# Reading a minibinder interface on a DJ-1/PfpI protein

The surface covered by this binder is a patch of helices and loops, mixing hydrophobic and polar side chains, on a DJ-1/PfpI domain-containing protein from *Mycoplasma todarodis*. The binder is a helical miniprotein of 79 residues. All structures and binding effects here are computed estimates, and only experiments could confirm them.

Target sequence: MNVGGDMKNIAILVADGFEDTELIGAIDFWTREEIDFDLISIHNKKEVKGSYFAKIDTIPIDGINFDNYEHLFIPGGKSGVHFQNFNRTTEIILDFYNKNKGVFAICAAPLLLHQANILKDKTFTCWPGLNLPKSTNSECEISGNVITGRDYLSTISFAKEVSKYIKK

Starting binder: MSDRDLKELATAVALFGLALDEGASERYYRRIYRILEDVVRRVRRGEDVDEEEVARELGISVDGDAEFEFLRRFISRLR

Folding the sequences together gives this model.
Amino acid sequence: MNVGGDMKNIAILVADGFEDTELIGAIDFWTREEIDFDLISIHNKKEVKGSYFAKIDTIPIDGINFDNYEHLFIPGGKSGVHFQNFNRTTEIILDFYNKNKGVFAICAAPLLLHQANILKDKTFTCWPGLNLPKSTNSECEISGNVITGRDYLSTISFAKEVSKYIKK
Amino acid sequence: MSDRDLKELATAVALFGLALDEGASERYYRRIYRILEDVVRRVRRGEDVDEEEVARELGISVDGDAEFEFLRRFISRLR
């Protein structure tokens, strides 16, 4: 098992239709904060397209060892149906959560955490259109190792809280 | 309609609304809700549901589209 010096901060799961502001805004902020990450395609492709116009280079998921990452991030957007169709979504979320690694999700992506049953006793926010019970509708919520963001307008607030969590 | 059916419906409406109409008005969400609620009712009455017809009503492509795959899963989970 290879840990230590090969560890990266964030594994970012992406799919076609990702919310351009949420992904690009967060990774721009984290890059400036010297937080590293890999963009990982659940389509197993070397490129994904955002909801509007962004095209982002990615690493195919088949080449990924998630043990090499400290935290998990999932952006929202039109990509939600892809995560629902992807058979490893819950498995990956639980792998990070059960190892006490950070699990971060914004907008529609907190639905995936809810479906994995990791939000039961947590304070969380999400895109209001999900109508998830007990969502606070705050821009960002921090509850242990889980950080959630509300929508694309909350991207920087969310990214700042993630940065604080990682650097503490 | 059972609590489980209502939860499945709400999730599907949210995800289709997001996928099909970025920044969608309440009008689009109500239309999606009506279409999908009718599907739930027909399945519960034991009626046959034509997945391709529902896809056309929602405005989604049947040619390997992720939305169509999700629709089929939604209907399957109701049965």
């Amino acid at each position: 098992m290879n840990v230590g010096g090969d560890m990266k901060n964030i594994a970012i799961l992406v799919a076609d239709g990702f919310e351009d502001t949420e992904l690009i805004g967060a990774i721009d902020f984290w890059t400036r904060e010297e937080i590293d990450f890999d963009l990982i395609s659940i389509h197993n492709k070397k490129e994904v397209k955002g909801s509007y116009f962004a095209k982002i280079d990615t690493i195919p998921i088949d080449g990924i060892n998630f043990d090499n990452y400290e935290h998990l991030f999932i952006p929202g957007g039109k990509s939600g149906v892809h995560f629902q169709n992807f058979n490893r979504t819950t498995e990956i979320i639980l792998d990070f959560y059960n190892k006490n690694k950070g699990v971060f999700a914004i907008c529609a992506a907190p639905l995936l955490l809810h479906q994995a049953n990791i939000l039961k006793d947590k304070t969380f926010t999400c895109w209001p259109g999900l109508n998830l019970p007990k969502s606070t509708n705050s821009e960002c919520e921090i509850s242990g190792n889980v950080i959630t963001g509300r929508d694309y307008l909350s991207t920087i607030s969310f990214a700042k809280e993630v940065s604080k969590y990682i650097k503490k | 309609m059972s609590d489980r059916d209502l939860k499945e419906l709400a999730t599907a409406v949210a995800l289709f609304g997001l996928a099909l109409d970025e920044g969608a008005s309440e009008r689009y969400y109500r239309r999606i809700y009506r279409i999908l609620e009718d599907v739930v009712r027909r399945v519960r009455r034991g009626e046959d549901v034509d997945e391709e017809e529902v896809a056309r009503e929602l405005g989604i492509s049947v040619d390997g589209d992720a939305e169509f795959e999700f629709l089929r899963r939604f209907i399957s989970r109701l049965r």

On the target, Val81, His82, Gln84, Asn85, Leu111 and Leu130 lie in helices, while Gly77, Lys78 and Trp127 lie in loops. The binder faces them mainly with helices 1 and 4. Every mutation is made in the binder, and each trial is compared with the parent, the best design so far.

## Trial 1: aspartate 65 to serine

Is binding to the target enhanced by this variant?

Prediction: Yes, enhanced. Neither side chain at this loop position makes steady contact with the target, but nearby binder Phe70 gains a backbone hydrogen bond to target Asn85. Serine may help indirectly, by changing how helix 4 settles. The variant becomes the parent.

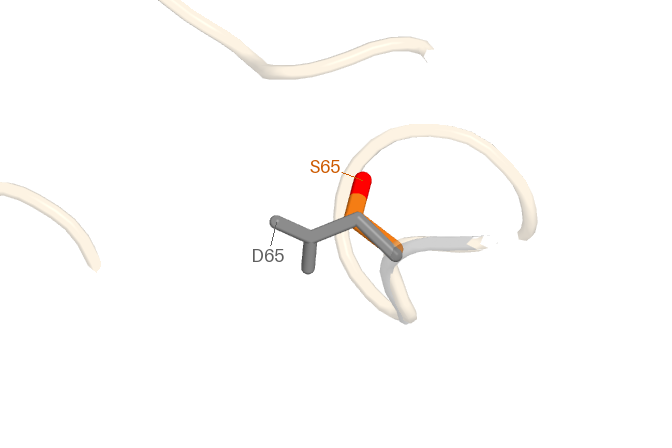
Aspartate 65 to serine, with the old side chain gray and the new one orange; target residues, blue in the close-ups, are too distant to appear here. Dashes in these pictures mark polar contacts in a single prediction; the text goes by what most predictions agree on, which may be fewer bonds.

## Trial 2: alanine 10 to glutamine and phenylalanine 70 to tyrosine

Could these mutations weaken the interaction with the target?

Prediction: Unlikely; they should strengthen it. Position 10, in helix 1, has no steady target contact before or after. In helix 4, tyrosine keeps phenylalanine's packing against target Val81 and Gln84 and its backbone hydrogen bond to Asn85. These unchanged contacts do not explain the gain. Both mutations are carried forward.

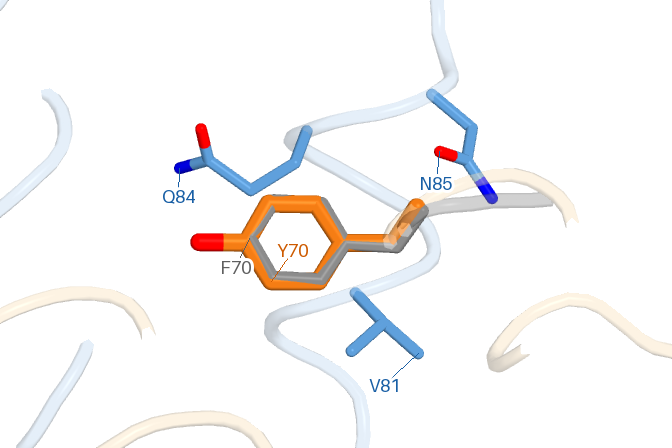
Phenylalanine 70 to tyrosine, with target Val81, Gln84 and Asn85.

## Trial 3: alanine 14 to asparagine and leucine 18 to histidine

In which direction, if any, does this pair move binding?

Prediction: Sharply downward. Both helix 1 positions keep their packing, 14 against target Leu130 and 18 against Trp127. Asparagine adds hydrogen bonds to the target backbone at Gly129 and Leu130, and histidine adds one at Gly77, while binder Tyr29 loses Trp127. The new bonds may not repay the cost of stripping water from polar groups. The parent stays.

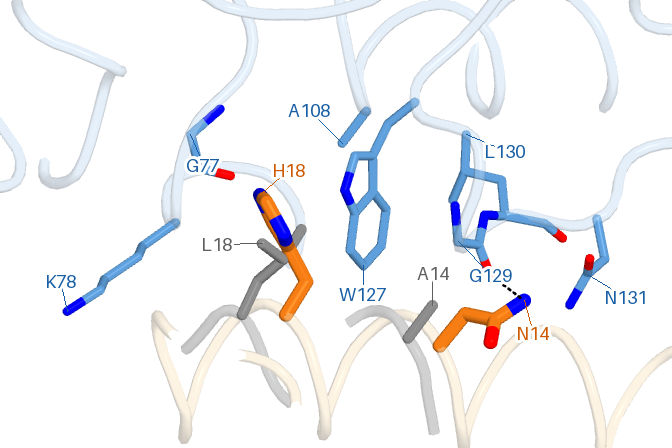
Alanine 14 to asparagine and leucine 18 to histidine, near target Gly77, Trp127, Gly129 and Leu130.

## Trial 4: leucine 15 to proline

Is this mutation harmful or helpful to the complex?

Prediction: Very harmful. The parent's Leu15 rests against target Gln84 and Leu111, whereas the proline variant has no reliable modelled placement on the target. Proline gives up leucine's reach and cannot donate a helical backbone hydrogen bond, so it probably disturbs both the packing and helix 1. It is dropped.

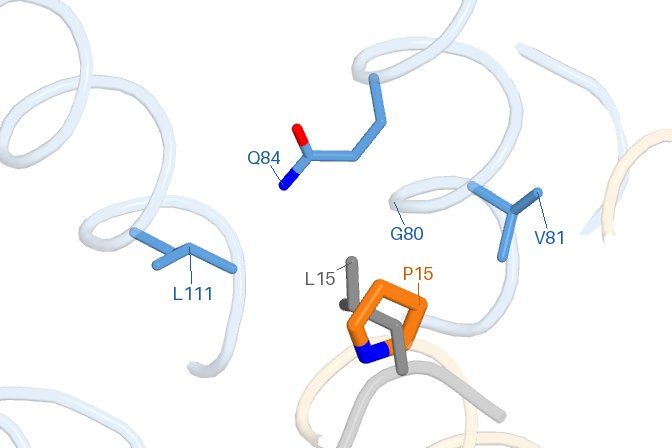
Leucine 15 to proline, with target Val81, Gln84 and Leu111.

## Trial 5: alanine 14 to serine and leucine 15 to glycine

Does this variant bind the target more strongly?

Prediction: No, far more weakly. No dependable bound arrangement emerges. Serine puts a hydroxyl where alanine met target Leu130, and glycine removes the side chain that met Gln84 and Leu111. Both also favor helices less than the residues they replace. Either could contribute, and neither is kept.

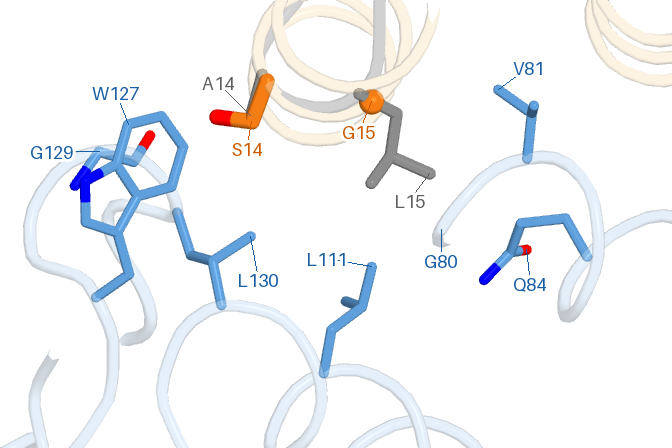
Alanine 14 to serine and leucine 15 to glycine, laid onto the parent's pose near target Gln84, Leu111 and Leu130.

## Trial 6: tyrosine 29 to phenylalanine and alanine 66 to leucine

Could this pair weaken the interaction?

Prediction: Yes, probably by a wide margin. In the parent, Tyr29 of helix 2 touches target Trp127, while Ala66 of helix 4 fits against His82 and forms a backbone hydrogen bond to Asn85. The variant cannot be placed with confidence. Leucine may crowd the space alanine occupies, although the missing tyrosine hydroxyl could also matter. The parent is retained.

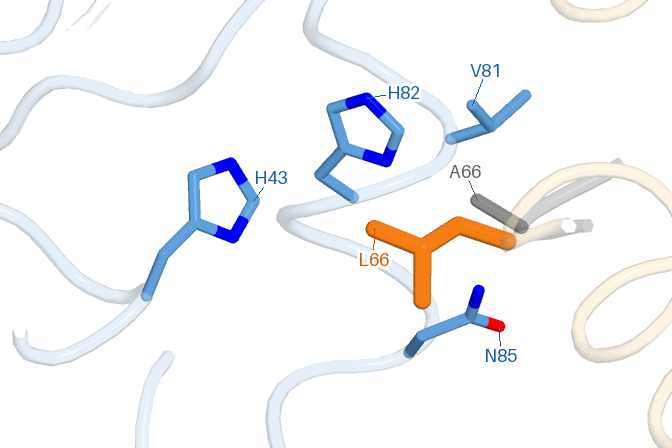
Alanine 66 to leucine, with target Val81, His82 and Asn85.

## Trial 7: glutamate 22 to methionine and arginine 73 to glutamine

Which way does binding shift with these mutations?

Prediction: Downward. Glu22, in a binder loop, forms a salt bridge with target Lys78; methionine instead packs against Lys78 and Tyr52. Arg73, in helix 4, lies against target Asn85 and hydrogen bonds to both its backbone and side chain; glutamine keeps only a side-chain bond. Either loss could explain the decline, and the pair is set aside.

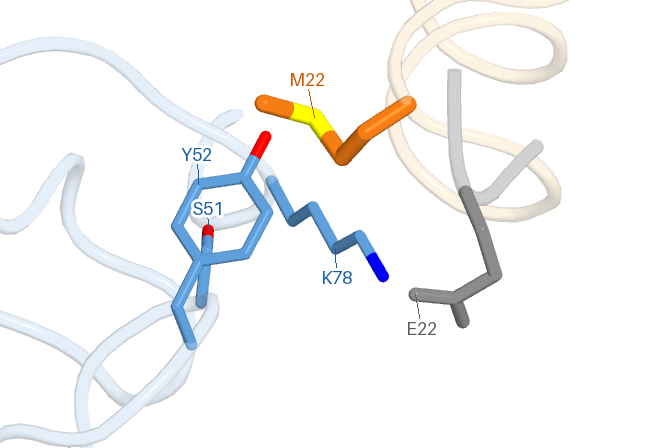
Glutamate 22 to methionine, with target Ser51, Tyr52 and Lys78.

## Trial 8: alanine 14 to tyrosine

Does this mutation help or harm the complex?

Prediction: It does substantial harm. Tyrosine keeps alanine's contact with target Leu130 and also reaches Ala108 and Trp127. However, binder Leu18 and Tyr29 both lose Trp127, and Leu18 now meets target Lys78. The ring seems to gain its contacts by displacing its neighbors' packing. Alanine stays.

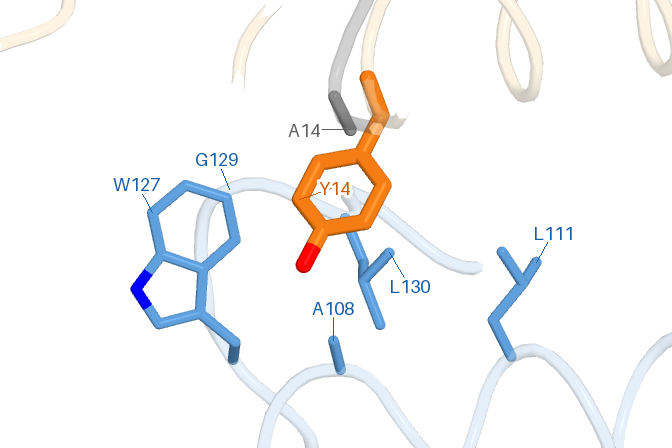
Alanine 14 to tyrosine, with target Ala108, Trp127 and Leu130.

## Trial 9: leucine 18 to phenylalanine and glutamate 22 to leucine

Is binding enhanced in this variant?

Prediction: No, greatly diminished. Phenylalanine retains target Trp127 and adds Gly77, Cys107 and Ala108. Leucine at 22 gives up the salt bridge to target Lys78 and finds no steady partner. The lost charge pair may outweigh the extra packing, or the ring may fit poorly. The parent is unchanged.

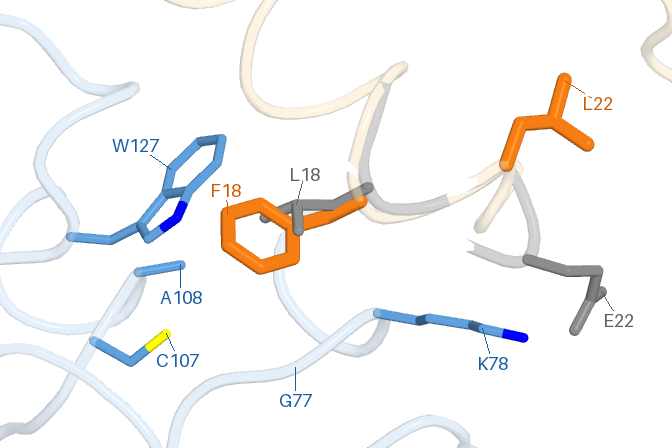
Leucine 18 to phenylalanine and glutamate 22 to leucine, with target Gly77, Lys78, Cys107, Ala108 and Trp127.

## Trial 10: glutamate 69 to arginine and tyrosine 70 to aspartate

Might these mutations loosen the interaction?

Prediction: Yes, severely. The parent's Glu69 leans on target Asn85, and Tyr70 covers Val81 and Gln84. The variant has no convincing bound pose. Aspartate is a short, charged substitute for a ring that covers valine, though the charge reversal at 69 may share responsibility. Both are discarded.

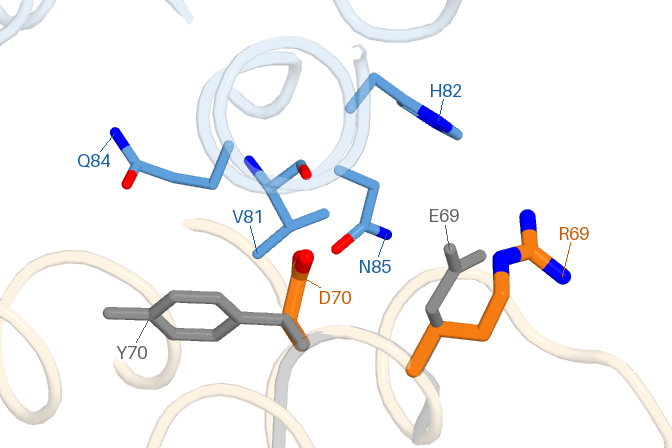
Glutamate 69 to arginine and tyrosine 70 to aspartate, laid onto the parent's pose near target Val81, Gln84 and Asn85.

## Trial 11: tyrosine 70 to tryptophan

Does binding move up, move down or hold level?

Prediction: It moves far down. Tryptophan keeps target Gln84 and the backbone bond to Asn85, but trades packing on Val81 for packing on Asn85. Binder Leu18 gains target Gly77. Since both phenylalanine and tyrosine reach Val81, a single six-membered ring appears to fit this site better. Tyrosine remains.

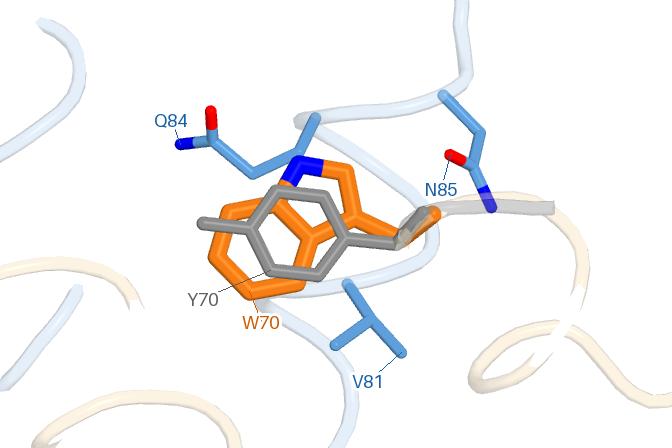
Tyrosine 70 to tryptophan, with target Val81, Gln84 and Asn85.

## Trial 12: alanine 19 to serine

Is this mutation harmful or helpful?

Prediction: Neither; roughly neutral. Ala19, in helix 1, sits against target Val81, whereas serine only grazes Val81 and Lys78. A similarly small side chain seems tolerable even with a lighter contact. With no clear gain, the parent stands.

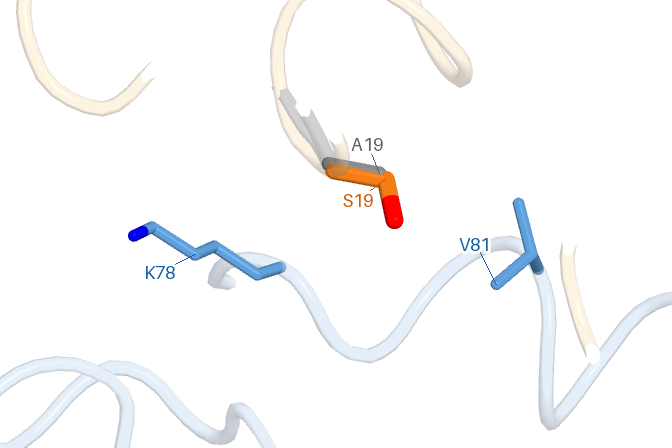
Alanine 19 to serine, with target Lys78 and Val81.

## Trial 13: tyrosine 70 to aspartate and arginine 73 to leucine

Do these mutations enhance binding?

Prediction: No, they diminish it greatly. The binder's position on the target becomes uncertain. Aspartate again removes the ring covering target Val81 and Gln84, and leucine's side chain cannot supply arginine's hydrogen bonds to Asn85. Both aspartate variants fare badly, but each carries a second mutation. This one is also dropped.

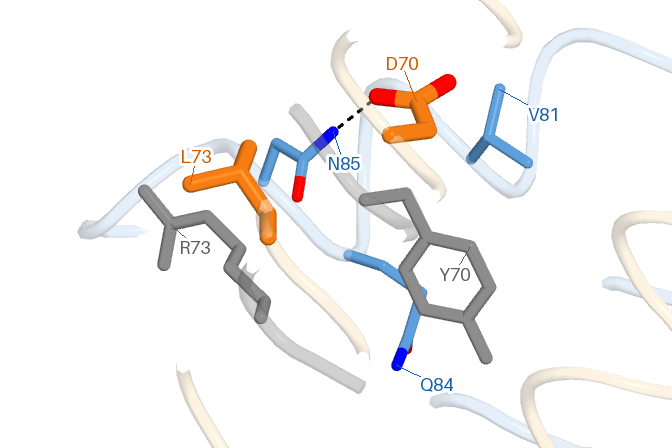
Tyrosine 70 to aspartate and arginine 73 to leucine, with target Val81, Gln84 and Asn85.

## Trial 14: alanine 19 to proline and glutamate 69 to glutamine

Could this variant have a weaker hold on the target?

Prediction: Yes, likely much weaker. Proline contacts target Lys78 in place of Val81, while glutamine keeps Asn85 and adds a hydrogen bond to it. Binder Leu18 gains target Ala108, but Tyr29 loses Trp127 and Tyr70 loses Val81. Proline may distort helix 1, although its effect is not isolated. The parent carries on.

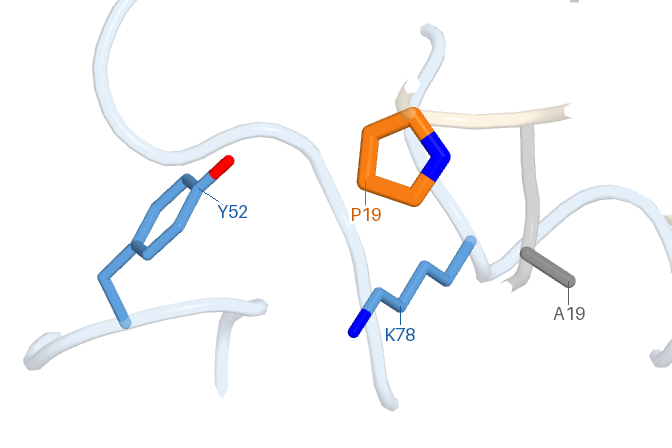
Alanine 19 to proline, with the parent laid onto the new pose near target Tyr52 and Lys78.

## Trial 15: alanine 19 to tryptophan and glutamate 69 to glycine

What is the direction of any change in binding?

Prediction: Steeply downward. Tryptophan spreads over target Lys78, Gly80, Val81 and Gln84, while glycine scarcely reaches Asn85. Binder Ala66 gains target Val81, but Tyr70 loses it, Tyr29 loses Trp127, and Arg73 loses its bond to the Asn85 backbone. Crowding at 19 and a more flexible helix 4 are both plausible causes. Neither mutation is adopted.

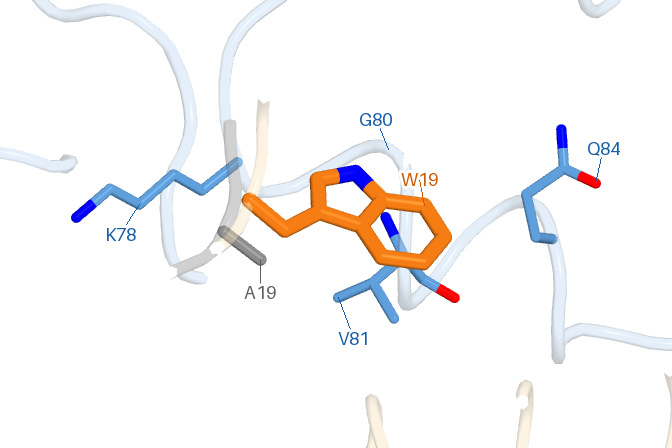
Alanine 19 to tryptophan, with target Lys78, Gly80, Val81 and Gln84.

## Trial 16: alanine 14 to tryptophan and leucine 18 to arginine

Is this pair helpful or harmful to the complex?

Prediction: Strongly harmful. Tryptophan adds target Ala108, Leu111 and Trp127 to Leu130. Arginine keeps Trp127 but also presses against the like-charged Lys78, on which binder Glu22 now packs too. Binder Leu15 loses target Leu111, and Tyr29 loses Trp127. The displacement resembles that with tyrosine at 14, and charge repulsion may add to it. The parent stays.

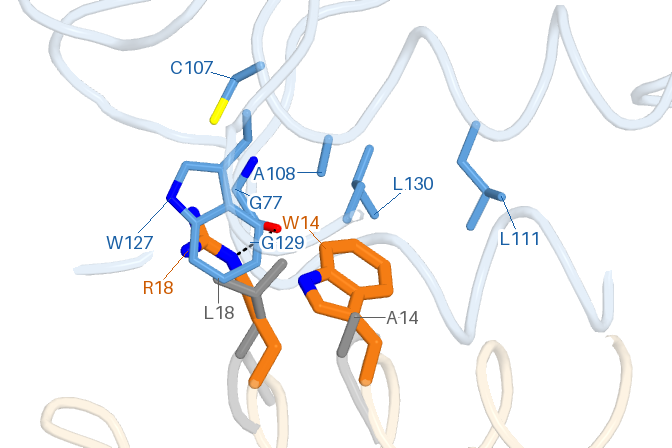
Alanine 14 to tryptophan and leucine 18 to arginine, with target Ala108, Leu111, Trp127 and Leu130.

## Trial 17: lysine 7 to phenylalanine and phenylalanine 16 to isoleucine

Is binding to the target enhanced by this pair?

Prediction: Yes, enhanced. Early in helix 1, lysine only brushes target His114, whereas phenylalanine packs against His114 and Leu132, both suitable partners for an aromatic ring. Position 16 has no steady target contact either way. The new packing is a plausible explanation, but isoleucine could help indirectly. Both mutations enter the parent.

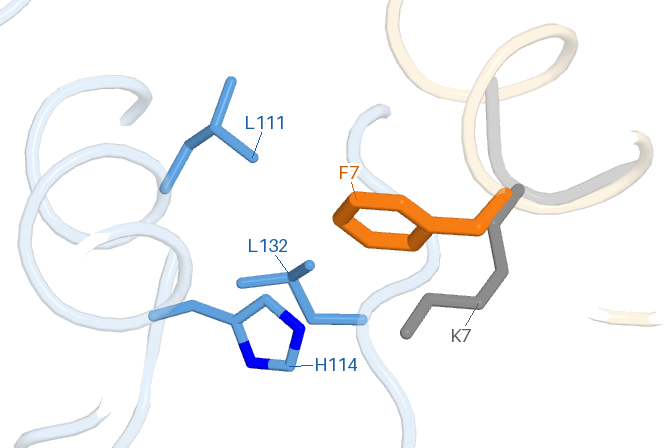
Lysine 7 to phenylalanine, with target Leu111, His114 and Leu132.

## Trial 18: threonine 11 to isoleucine and glycine 23 to alanine

Could these mutations weaken the interaction?

Prediction: Yes, they likely do. In helix 1, isoleucine meets target Leu111 just as threonine does, and loop position 23 still has no steady target contact. Binder Gln10 gains hydrogen bonds to the target backbone at Leu130 and Asn131, but binder Asp21 loses its backbone bond to target Lys78. Replacing a flexible glycine may reshape the loop, though the cause is unresolved. The parent is kept.

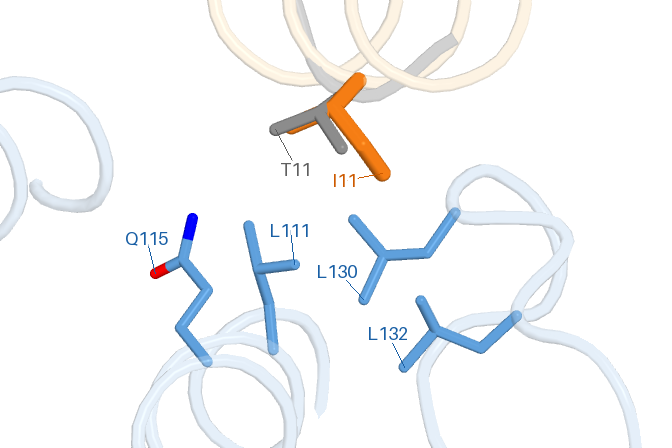
Threonine 11 to isoleucine, with target Leu111, Gln115, Leu130 and Leu132.

## The final design

The best design is the trial 17 variant, predicted to bind far better than the start and with a confidently modelled interface. It carries lysine 7 to phenylalanine, alanine 10 to glutamine, phenylalanine 16 to isoleucine, aspartate 65 to serine and phenylalanine 70 to tyrosine.

Final binder: MSDRDLFELQTAVALIGLALDEGASERYYRRIYRILEDVVRRVRRGEDVDEEEVARELGISVDGSAEFEYLRRFISRLR

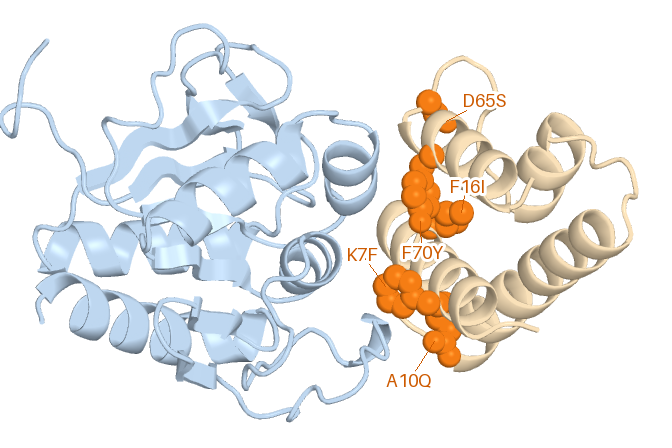
The final complex, with the target pale blue, the binder pale orange and side chains that differ from the start as orange spheres.

## What this target wants from a binder

Along binder helix 1, the predictions favor closely sized, mostly nonpolar side chains: alanine at 14 against target Leu130, leucine at 15 against Gln84 and Leu111, and leucine at 18 against Gly77 and Trp127. Thr11 also meets target Leu111, and position 19, beside Val81, accepts alanine or serine. Phenylalanine at 7 extends the interface to target His114 and Leu132.

In the following loop, they favor Glu22 and the Asp21 backbone engaging target Lys78. On helix 4, they favor a small residue at 66 against target His82, a single aromatic ring at 70 over Val81 and Gln84, and Glu69 and Arg73 beside Asn85. Many of these preferences rest on paired mutations and remain tentative.

The predictions argue against proline or glycine within the contact helices, bulky rings at 14 or 19, tryptophan or aspartate at 70, and removing the charge at 22. Extra contacts often accompany poorer predicted binding here, especially when existing packing is displaced.